The target was the PpiC domain of the chaperone SurA from Hahella chejuensis: AEEYHLAHILIALPENPSDAQRKEAESKVEKIRSQLDQGVDFKQLAITYSDASTATQGGDLGWRKPDQVPSLFADVAPKLAPGQTSEPIRNSSGVHFVAMLE

The starting binder was a nanobody (VHH): EVQLVESGGGLVQAGGSLRLSCAASGFTFSKYDMDWYRQAPGKQRVVVASIDSRGGTDYSNSVKGRFTISRDNAKNTVYLQMNSLKPEDTAVYYCAADNLRYAGKGGIYWGQGTQVTVSS

In silico complex, binder last:
Amino acid sequence: AEEYHLAHILIALPENPSDAQRKEAESKVEKIRSQLDQGVDFKQLAITYSDASTATQGGDLGWRKPDQVPSLFADVAPKLAPGQTSEPIRNSSGVHFVAMLE
Amino acid sequence: EVQLVESGGGLVQAGGSLRLSCAASGFTFSKYDMDWYRQAPGKQRVVVASIDSRGGTDYSNSVKGRFTISRDNAKNTVYLQMNSLKPEDTAVYYCAADNLRYAGKGGIYWGQGTQVTVSS
């Protein structure tokens, strides 16, 4: 089917972040990457770390048709296999992860 | 009520230029990431340019170097300057807005689109 079941983690940065704020965000990113490598469930990591409003539902974005995938993930999301998580994706809001849940 | 209204489309010869505008209302424009998508006949709608809330930009490979996205937060408007147009750029162009931090409504806000036709 042409729908993706996606989940998302945001490690937010404020406007004009200090060097310390950037380093703290990167530390959280590395903790997430390490725990993914250890097999920790993406939804648990979203609950623990994500600053997005979806965090309490494990970062779940639901099923998305291609034109409902956030533009930040438009190139990455179609290439993810079920269960796979993206590399960190950075923009002005912070650092993002996207995962294909199924 | 969120509204995104595109304008500036039309017919242009290959090699020409157009500037699209998208006027936004109903949300805090300066906090949103803005995108231009296009949809050619019979194709999926695809993103061609993005600008985040702090002005960072990204482009599809097909338009890099020819298109420039910009925003004017005082006017709640996002622009797409389209230069060196090719017949392959013919499509309906859509303005879109999202905010991943607070995307509780589960989607992207869309404009109604503006037709761009590039003749050979």
């Amino acid at each position: 089917a042409e729908e993706y079941h996606l989940a998302h983690i945001l490690i937010a940065l404020p406007e004009n972040p200090s060097d310390a704020q950037r380093k703290e965000a990167e530390s959280k990113v590395e903790k997430i990457r390490s725990q993914l490598d250890q097999g920790v469930d993406f939804k648990q990591l979203a609950i623990t770390y994500s600053d997005a409003s979806t965090a309490t539902q494990g970062g779940d974005l639901g099923w998305r048709k291609p034109d409902q995938v956030p533009s930040l993930f438009a190139d990455v999301a179609p290439k993810l296999a079920p269960g796979q998580t993206s590399e960190p994706i950075r923009n002005s809001s912070g650092v993002h992860f996207v995962a294909m849940l199924e | 009520e969120v509204q995104l209204v595109e304008s500036g489309g039309g017919l242009v010869q290959a090699g020409g230029s157009l500037r699209l505008s998208c006027a936004a209302s109903g949300f805090t424009f300066s906090k949103y990431d803005m995108d231009w998508y296009r949809q050619a006949p019979g194709k999926q709608r695809v993103v061609v340019a993005s600008i985040d809330s702090r002005g960072g930009t990204d482009y599809s490979n097909s338009v890099k170097g020819r298109f420039t996205i910009s925003r004017d937060n005082a006017k709640n408007t996002v622009y797409l300057q389209m230069n060196s147009l090719k017949p392959e750029d013919t499509a309906v162009y859509y303005c879109a807005a999202d905010n991943l931090r607070y995307a509780g409504k589960g989607g992207i806000y869309w404009g109604q689109g503006t037709q761009v036709t590039v003749s050979s």

The site combined target strand residues such as His8 and Leu10, helical Asp67 and Gln68, and loops around Pro14, Ser53, Ser71 and Ser92. The nanobody initially met Ser71 with CDR1, Ser92 with CDR2, and the strand and neighbouring loops with CDR3, while its framework Arg45 formed a salt bridge with target Asp67. Numbering is sequential along each chain and follows no antibody scheme. All structures and changes in binding were computed, and none was confirmed by measurement.

The first mutation, p.Asp52Asn in CDR2, pushed predicted binding sharply downward from the starting design, which remained the incumbent. Binder Asp52 had hydrogen-bonded to the backbone of target Ser92, and with asparagine the nanobody could not be placed reliably. The two side chains are nearly the same size, so the loss suggested a need for the carboxylate itself.

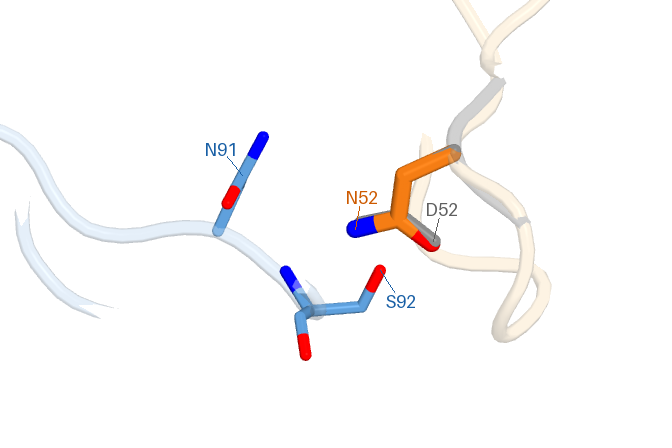
The p.Asp52Asn variant is laid onto the incumbent's pose, with the old side chain gray, the new one orange, and target Asn91 and Ser92 blue. Here and below, any dashes link polar atoms that lie close in one sampled model; some don't hold up in repeat predictions, and the text doesn't count them.

With p.Ser53Met in CDR2, the nanobody was expected to bind about as well as the incumbent, and the mutation was not kept. Binder Ser53 had no consistent partner, and methionine only grazed target Ser93. A hydrophobic side chain generally helps when buried, and this one apparently found little to cover it.

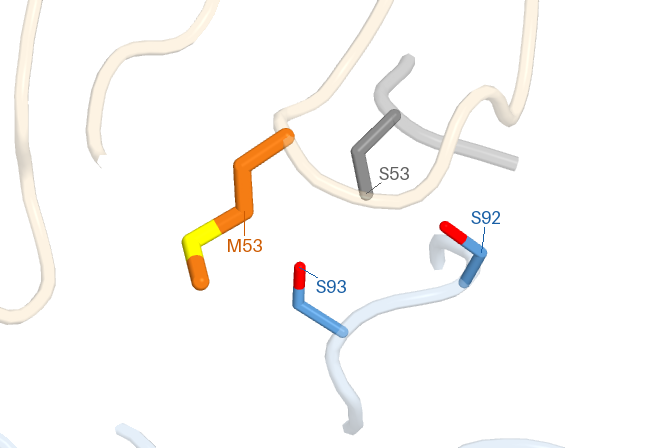
The p.Ser53Met mutation is shown beside target Ser92 and Ser93.

Modelled engagement of the target by the p.Arg54Gln variant was essentially unchanged, so the incumbent stood. In CDR2, Arg54 had hydrogen-bonded to the backbone of target Leu13 and Ser92 and rested against Pro14 and Ser92. Glutamine kept those bonds and reached the target's Glu15 backbone too, but the packing disappeared, as did the bond from binder Asp52 to target Ser92. The gains and losses may have cancelled.

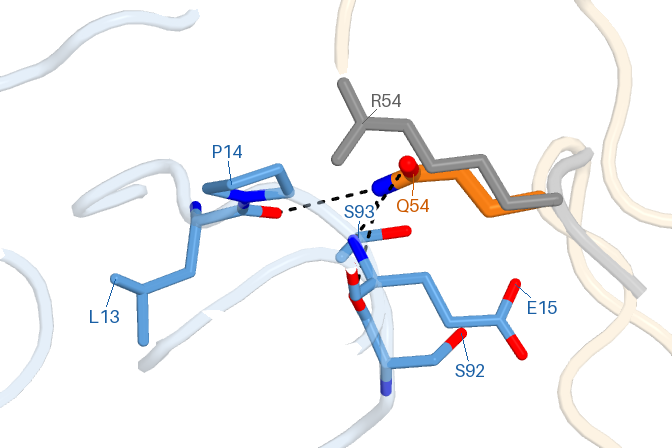
For p.Arg54Gln, the old binder is laid onto the new pose near target Leu13, Pro14, Glu15 and Ser92.

In CDR3, p.Tyr102Asn moved predicted binding basically nowhere and was set aside. The tyrosine had only brushed target Ser53, whereas asparagine hydrogen-bonded to it. Such a bond can be worth little when both partners must give up water to form it.

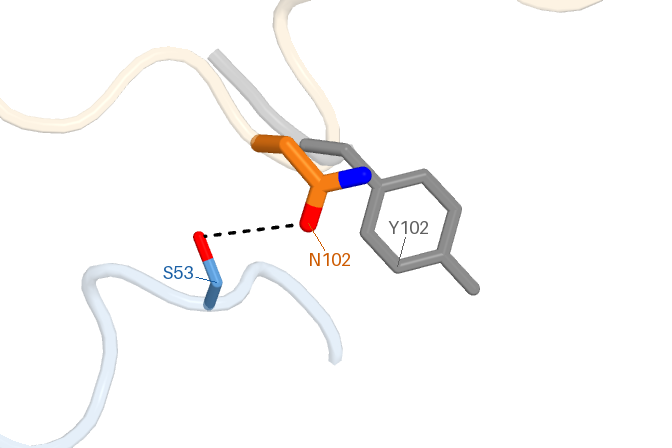
The p.Tyr102Asn mutation is shown with target Ser53.

With p.Gly104Asp, also in CDR3, computed binding was about the same, and the incumbent was retained. Gly104 had lain at the edge of contact with target Ser53. Aspartate found no lasting partner, although the backbone of binder Ala103 gained a hydrogen bond to that serine. The added charge probably stayed in solvent.

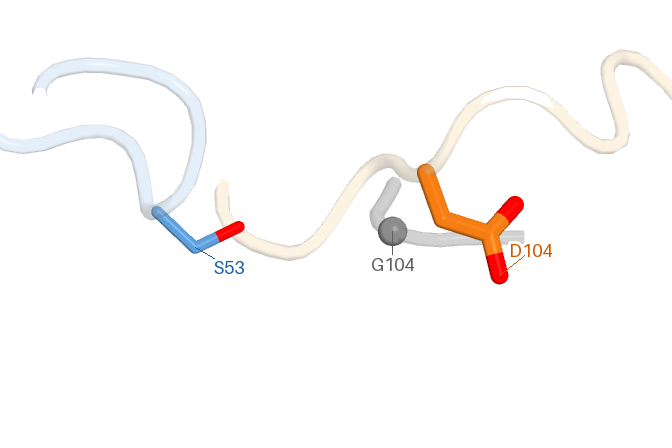
Target Ser53 is drawn alongside p.Gly104Asp.

Predicted engagement by the p.Leu100Lys variant waned severely, and it was discarded. Leu100 in CDR3 had nestled against target His8, Pro70 and Phe73, and the lysine variant gave no trustworthy pose. That cluster of rings suits a nonpolar side chain, and burying a charge there would likely be costly.

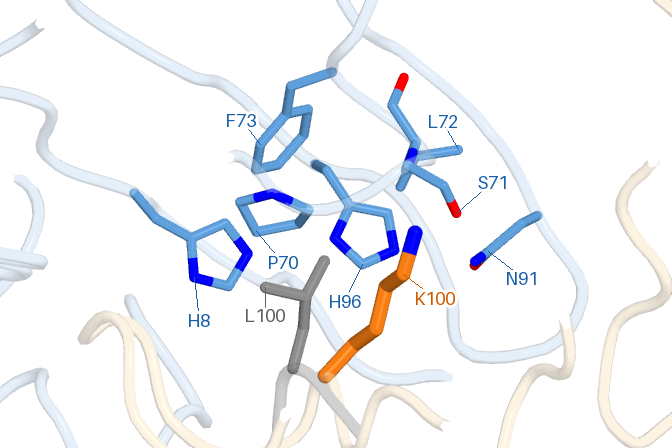
The p.Leu100Lys variant is laid onto the incumbent's pose among target residues including His8, Pro70 and Phe73.

Back in CDR2, p.Asp52Trp pushed predicted binding downward and was not adopted. It removed the carboxylate that had bonded to the target's Ser92 backbone, and the position of the nanobody became uncertain. Since both a small amide and a large indole had fared poorly, bulk alone seemed an insufficient explanation.

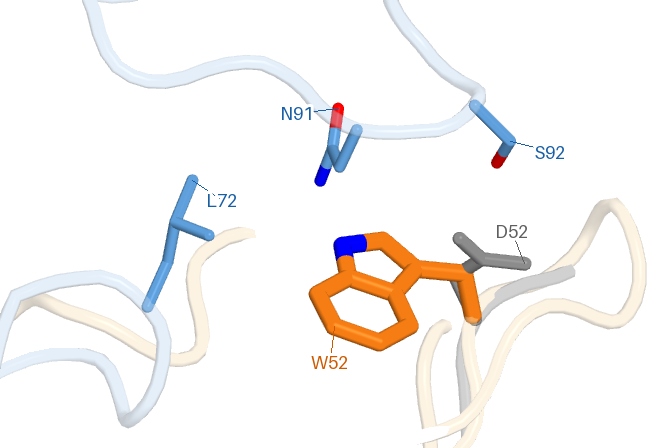
The p.Asp52Trp variant is overlaid on the incumbent's pose beside target Leu72, Asn91 and Ser92.

With p.Tyr102Gly in CDR3, the nanobody was expected to bind less well, so tyrosine stayed. No dependable pose emerged, and losing a marginal contact with target Ser53 hardly explained that. Because asparagine had been tolerated, one possibility was that glycine made the loop too flexible.

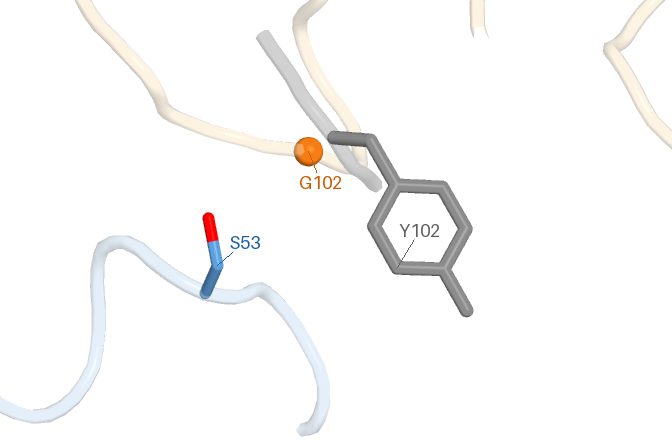
The p.Tyr102Gly mutation is shown near target Ser53.

Modelled engagement by the p.Asp98Glu variant intensified greatly, and it became the incumbent. Near the start of CDR3, Asp98 had only skimmed target Pro70 and Ser71. Glutamate hydrogen-bonded to both the backbone and the side chain of that serine. The charge was unchanged, so the extra methylene presumably brought the carboxylate within reach of these donors.

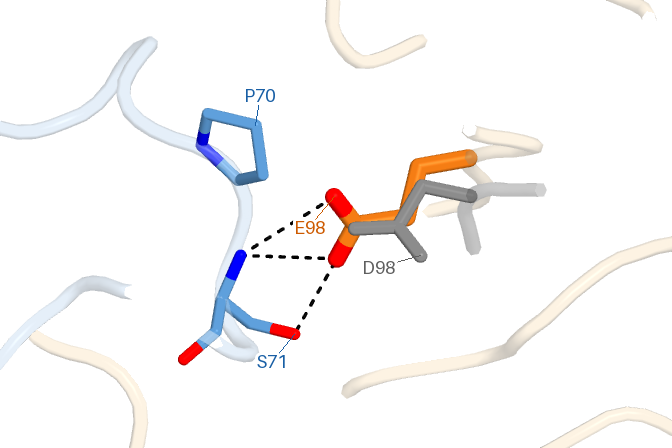
The p.Asp98Glu mutation is shown with target Pro70 and Ser71.

On this Glu98 background, p.Arg101Trp in CDR3 drove predicted binding far downward and was dropped. Arg101 had leaned on target Leu10 while its backbone hydrogen-bonded to target Ser53. Tryptophan preserved all of this and added packing against target Ala12 and Asp51, so the contacts did not account for the result. Losing a positive charge near that aspartate might have contributed.

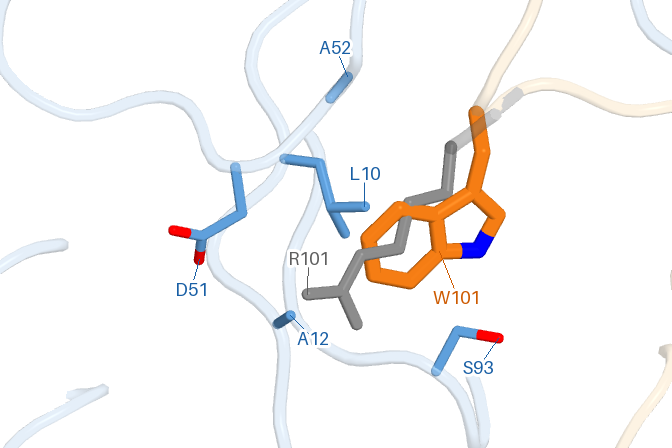
The p.Arg101Trp mutation is shown among target Leu10, Ala12, Asp51, Ala52 and Ser93.

With p.Arg54Gly in CDR2, the nanobody was predicted to bind better, giving a new incumbent that carried both Gly54 and Glu98. Arginine's hydrogen bonds to the target's Leu13 and Ser92 backbone were lost, along with its packing against Pro14, Glu15 and Ser92, and glycine scarcely reached the last two. Elsewhere, however, binder Asp52 settled against target Ser92, binder Ser50 hydrogen-bonded to target Ser71, and binder Arg45 packed against target Asp67. Glycine's small size or backbone freedom may have let its neighbours seat more closely.

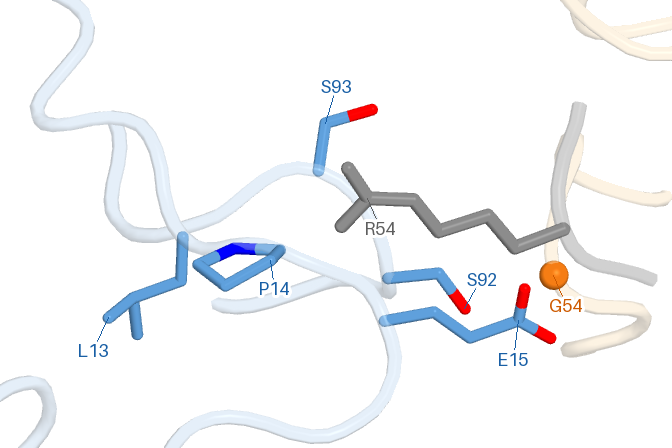
The p.Arg54Gly mutation is shown with target Leu13, Pro14, Glu15, Ser92 and Ser93.

Computed engagement by the p.Asp52Tyr variant fell steeply, leaving the incumbent in place. By then, Asp52 in CDR2 packed against target Ser92 and hydrogen-bonded to both its backbone and its hydroxyl. Tyrosine yielded no convincing complex. Like asparagine and tryptophan, it lacked the carboxylate that this target loop appeared to favor.

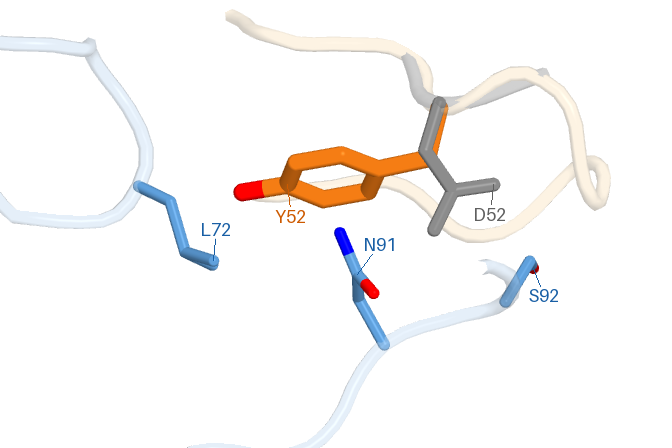
The p.Asp52Tyr variant is laid onto the incumbent's pose near target Leu72, Asn91 and Ser92.

In CDR1, p.Asp33Ala sent predicted binding a long way downward and was rejected. Asp33 had made only glancing contact with target Asn91, yet without it the nanobody had no well-defined placement. The contacts offered no explanation, though an electrostatic role or support for the neighbouring binder loops was conceivable.

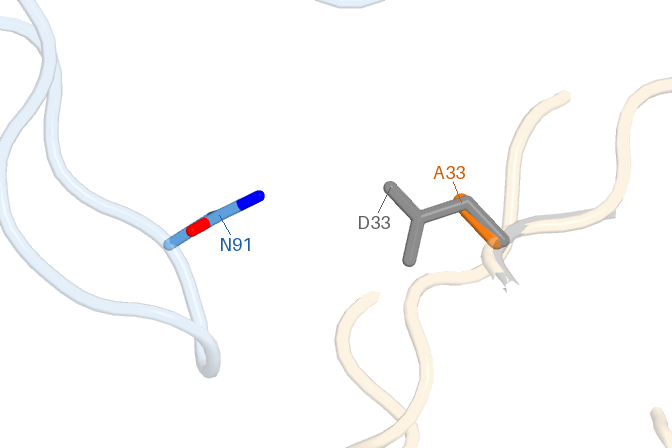
The p.Asp33Ala variant is overlaid on the incumbent's pose beside target Asn91.

With p.Tyr102Leu in CDR3, expected binding roughly matched the incumbent's, and tyrosine was retained. Leucine brushed target Ser53 much as tyrosine had, and the backbone of binder Gly104 picked up a hydrogen bond to target Arg64. Aromatic, polar and aliphatic residues had all served here while glycine had not, consistent with a role in holding the loop's shape.

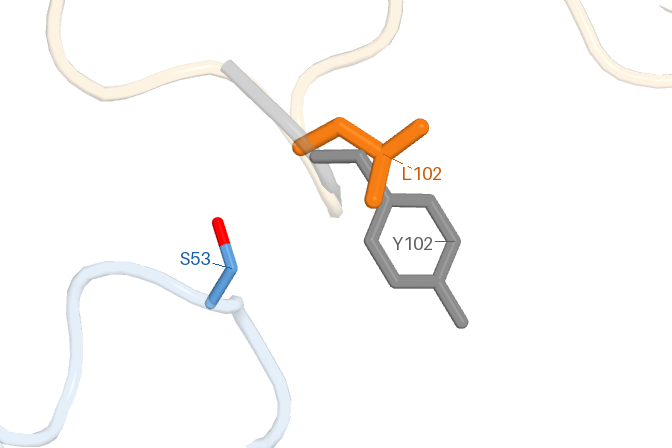
Target Ser53 is drawn beside p.Tyr102Leu.

Predicted engagement by the p.Asp35Pro variant waned, and it was not carried forward. Asp35 in CDR1 had hydrogen-bonded to target Ser71, whereas proline merely lay against it, and binder Ser50 lost its bond to the same serine. New packing of binder Glu98 on that serine and a backbone bond from binder Gly104 to target Arg64 evidently did not compensate. The serine seemed to need polar partners, although proline might also have strained the binder's backbone.

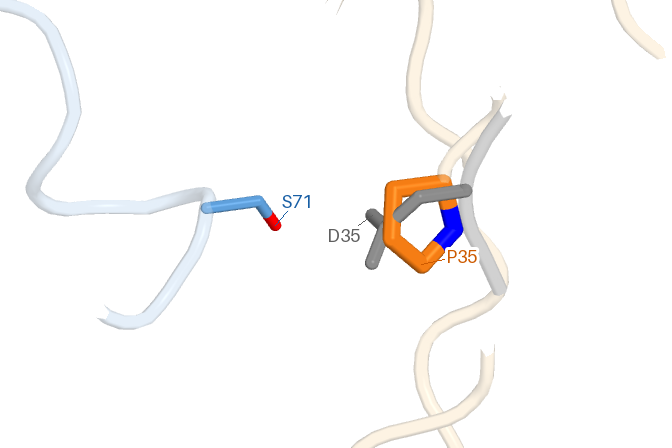
The p.Asp35Pro mutation is shown with target Ser71.

In CDR2, p.Gly54Ala pushed modelled binding sharply downward, so glycine stayed. Where glycine had hardly touched target Glu15 and Ser92, alanine pressed against Glu15. Binder Trp110 gained packing against target Asp67, but binder Asp52 no longer packed against target Ser92. Perhaps any side chain at position 54 hindered close seating of the loop, a cost that arginine and glutamine could partly repay with hydrogen bonds and alanine could not.

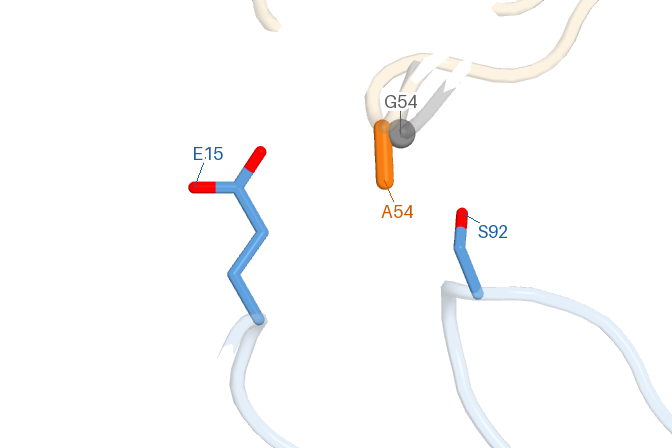
The p.Gly54Ala mutation is shown beside target Glu15 and Ser92.

The best design overall carried p.Arg54Gly and p.Asp98Glu, had a confidently modelled interface, and was predicted to bind far better than the start: EVQLVESGGGLVQAGGSLRLSCAASGFTFSKYDMDWYRQAPGKQRVVVASIDSGGGTDYSNSVKGRFTISRDNAKNTVYLQMNSLKPEDTAVYYCAAENLRYAGKGGIYWGQGTQVTVSS

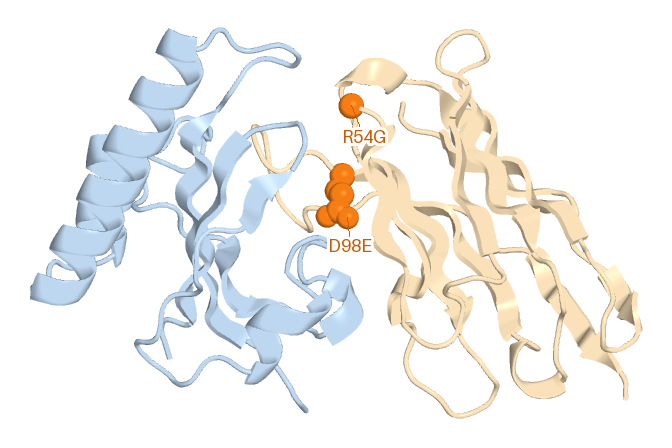
The whole final complex is shown with the target pale blue, the binder pale orange, and the mutations p.Arg54Gly and p.Asp98Glu marked by orange spheres.

Taken together, the predictions favored a binder that surrounded target Ser71 with polar partners, namely Asp35, Ser50 and an acid with glutamate's reach at position 98. Against the target's Ser92 loop they favored aspartate at binder position 52, with glycine at 54 and Asp33 retained despite its faint contact. In CDR3 they favored nonpolar Leu100 against target His8, Pro70 and Phe73, and Arg101 beside target Leu10 and Ser53. Binder Arg45 on target Asp67 and binder Ile108 on target Gln68 completed the interface, although neither was varied.

The predictions were indifferent to the mutations tried at binder positions 53 and 104, and to asparagine or leucine at 102. They disfavored removing the acids at 33, 35 or 52, and placing lysine at 100, tryptophan at 101, glycine at 102 or alanine at 54. Added contacts were by themselves a poor guide, and the predicted gains came with a closer fit around target Ser71 and Ser92.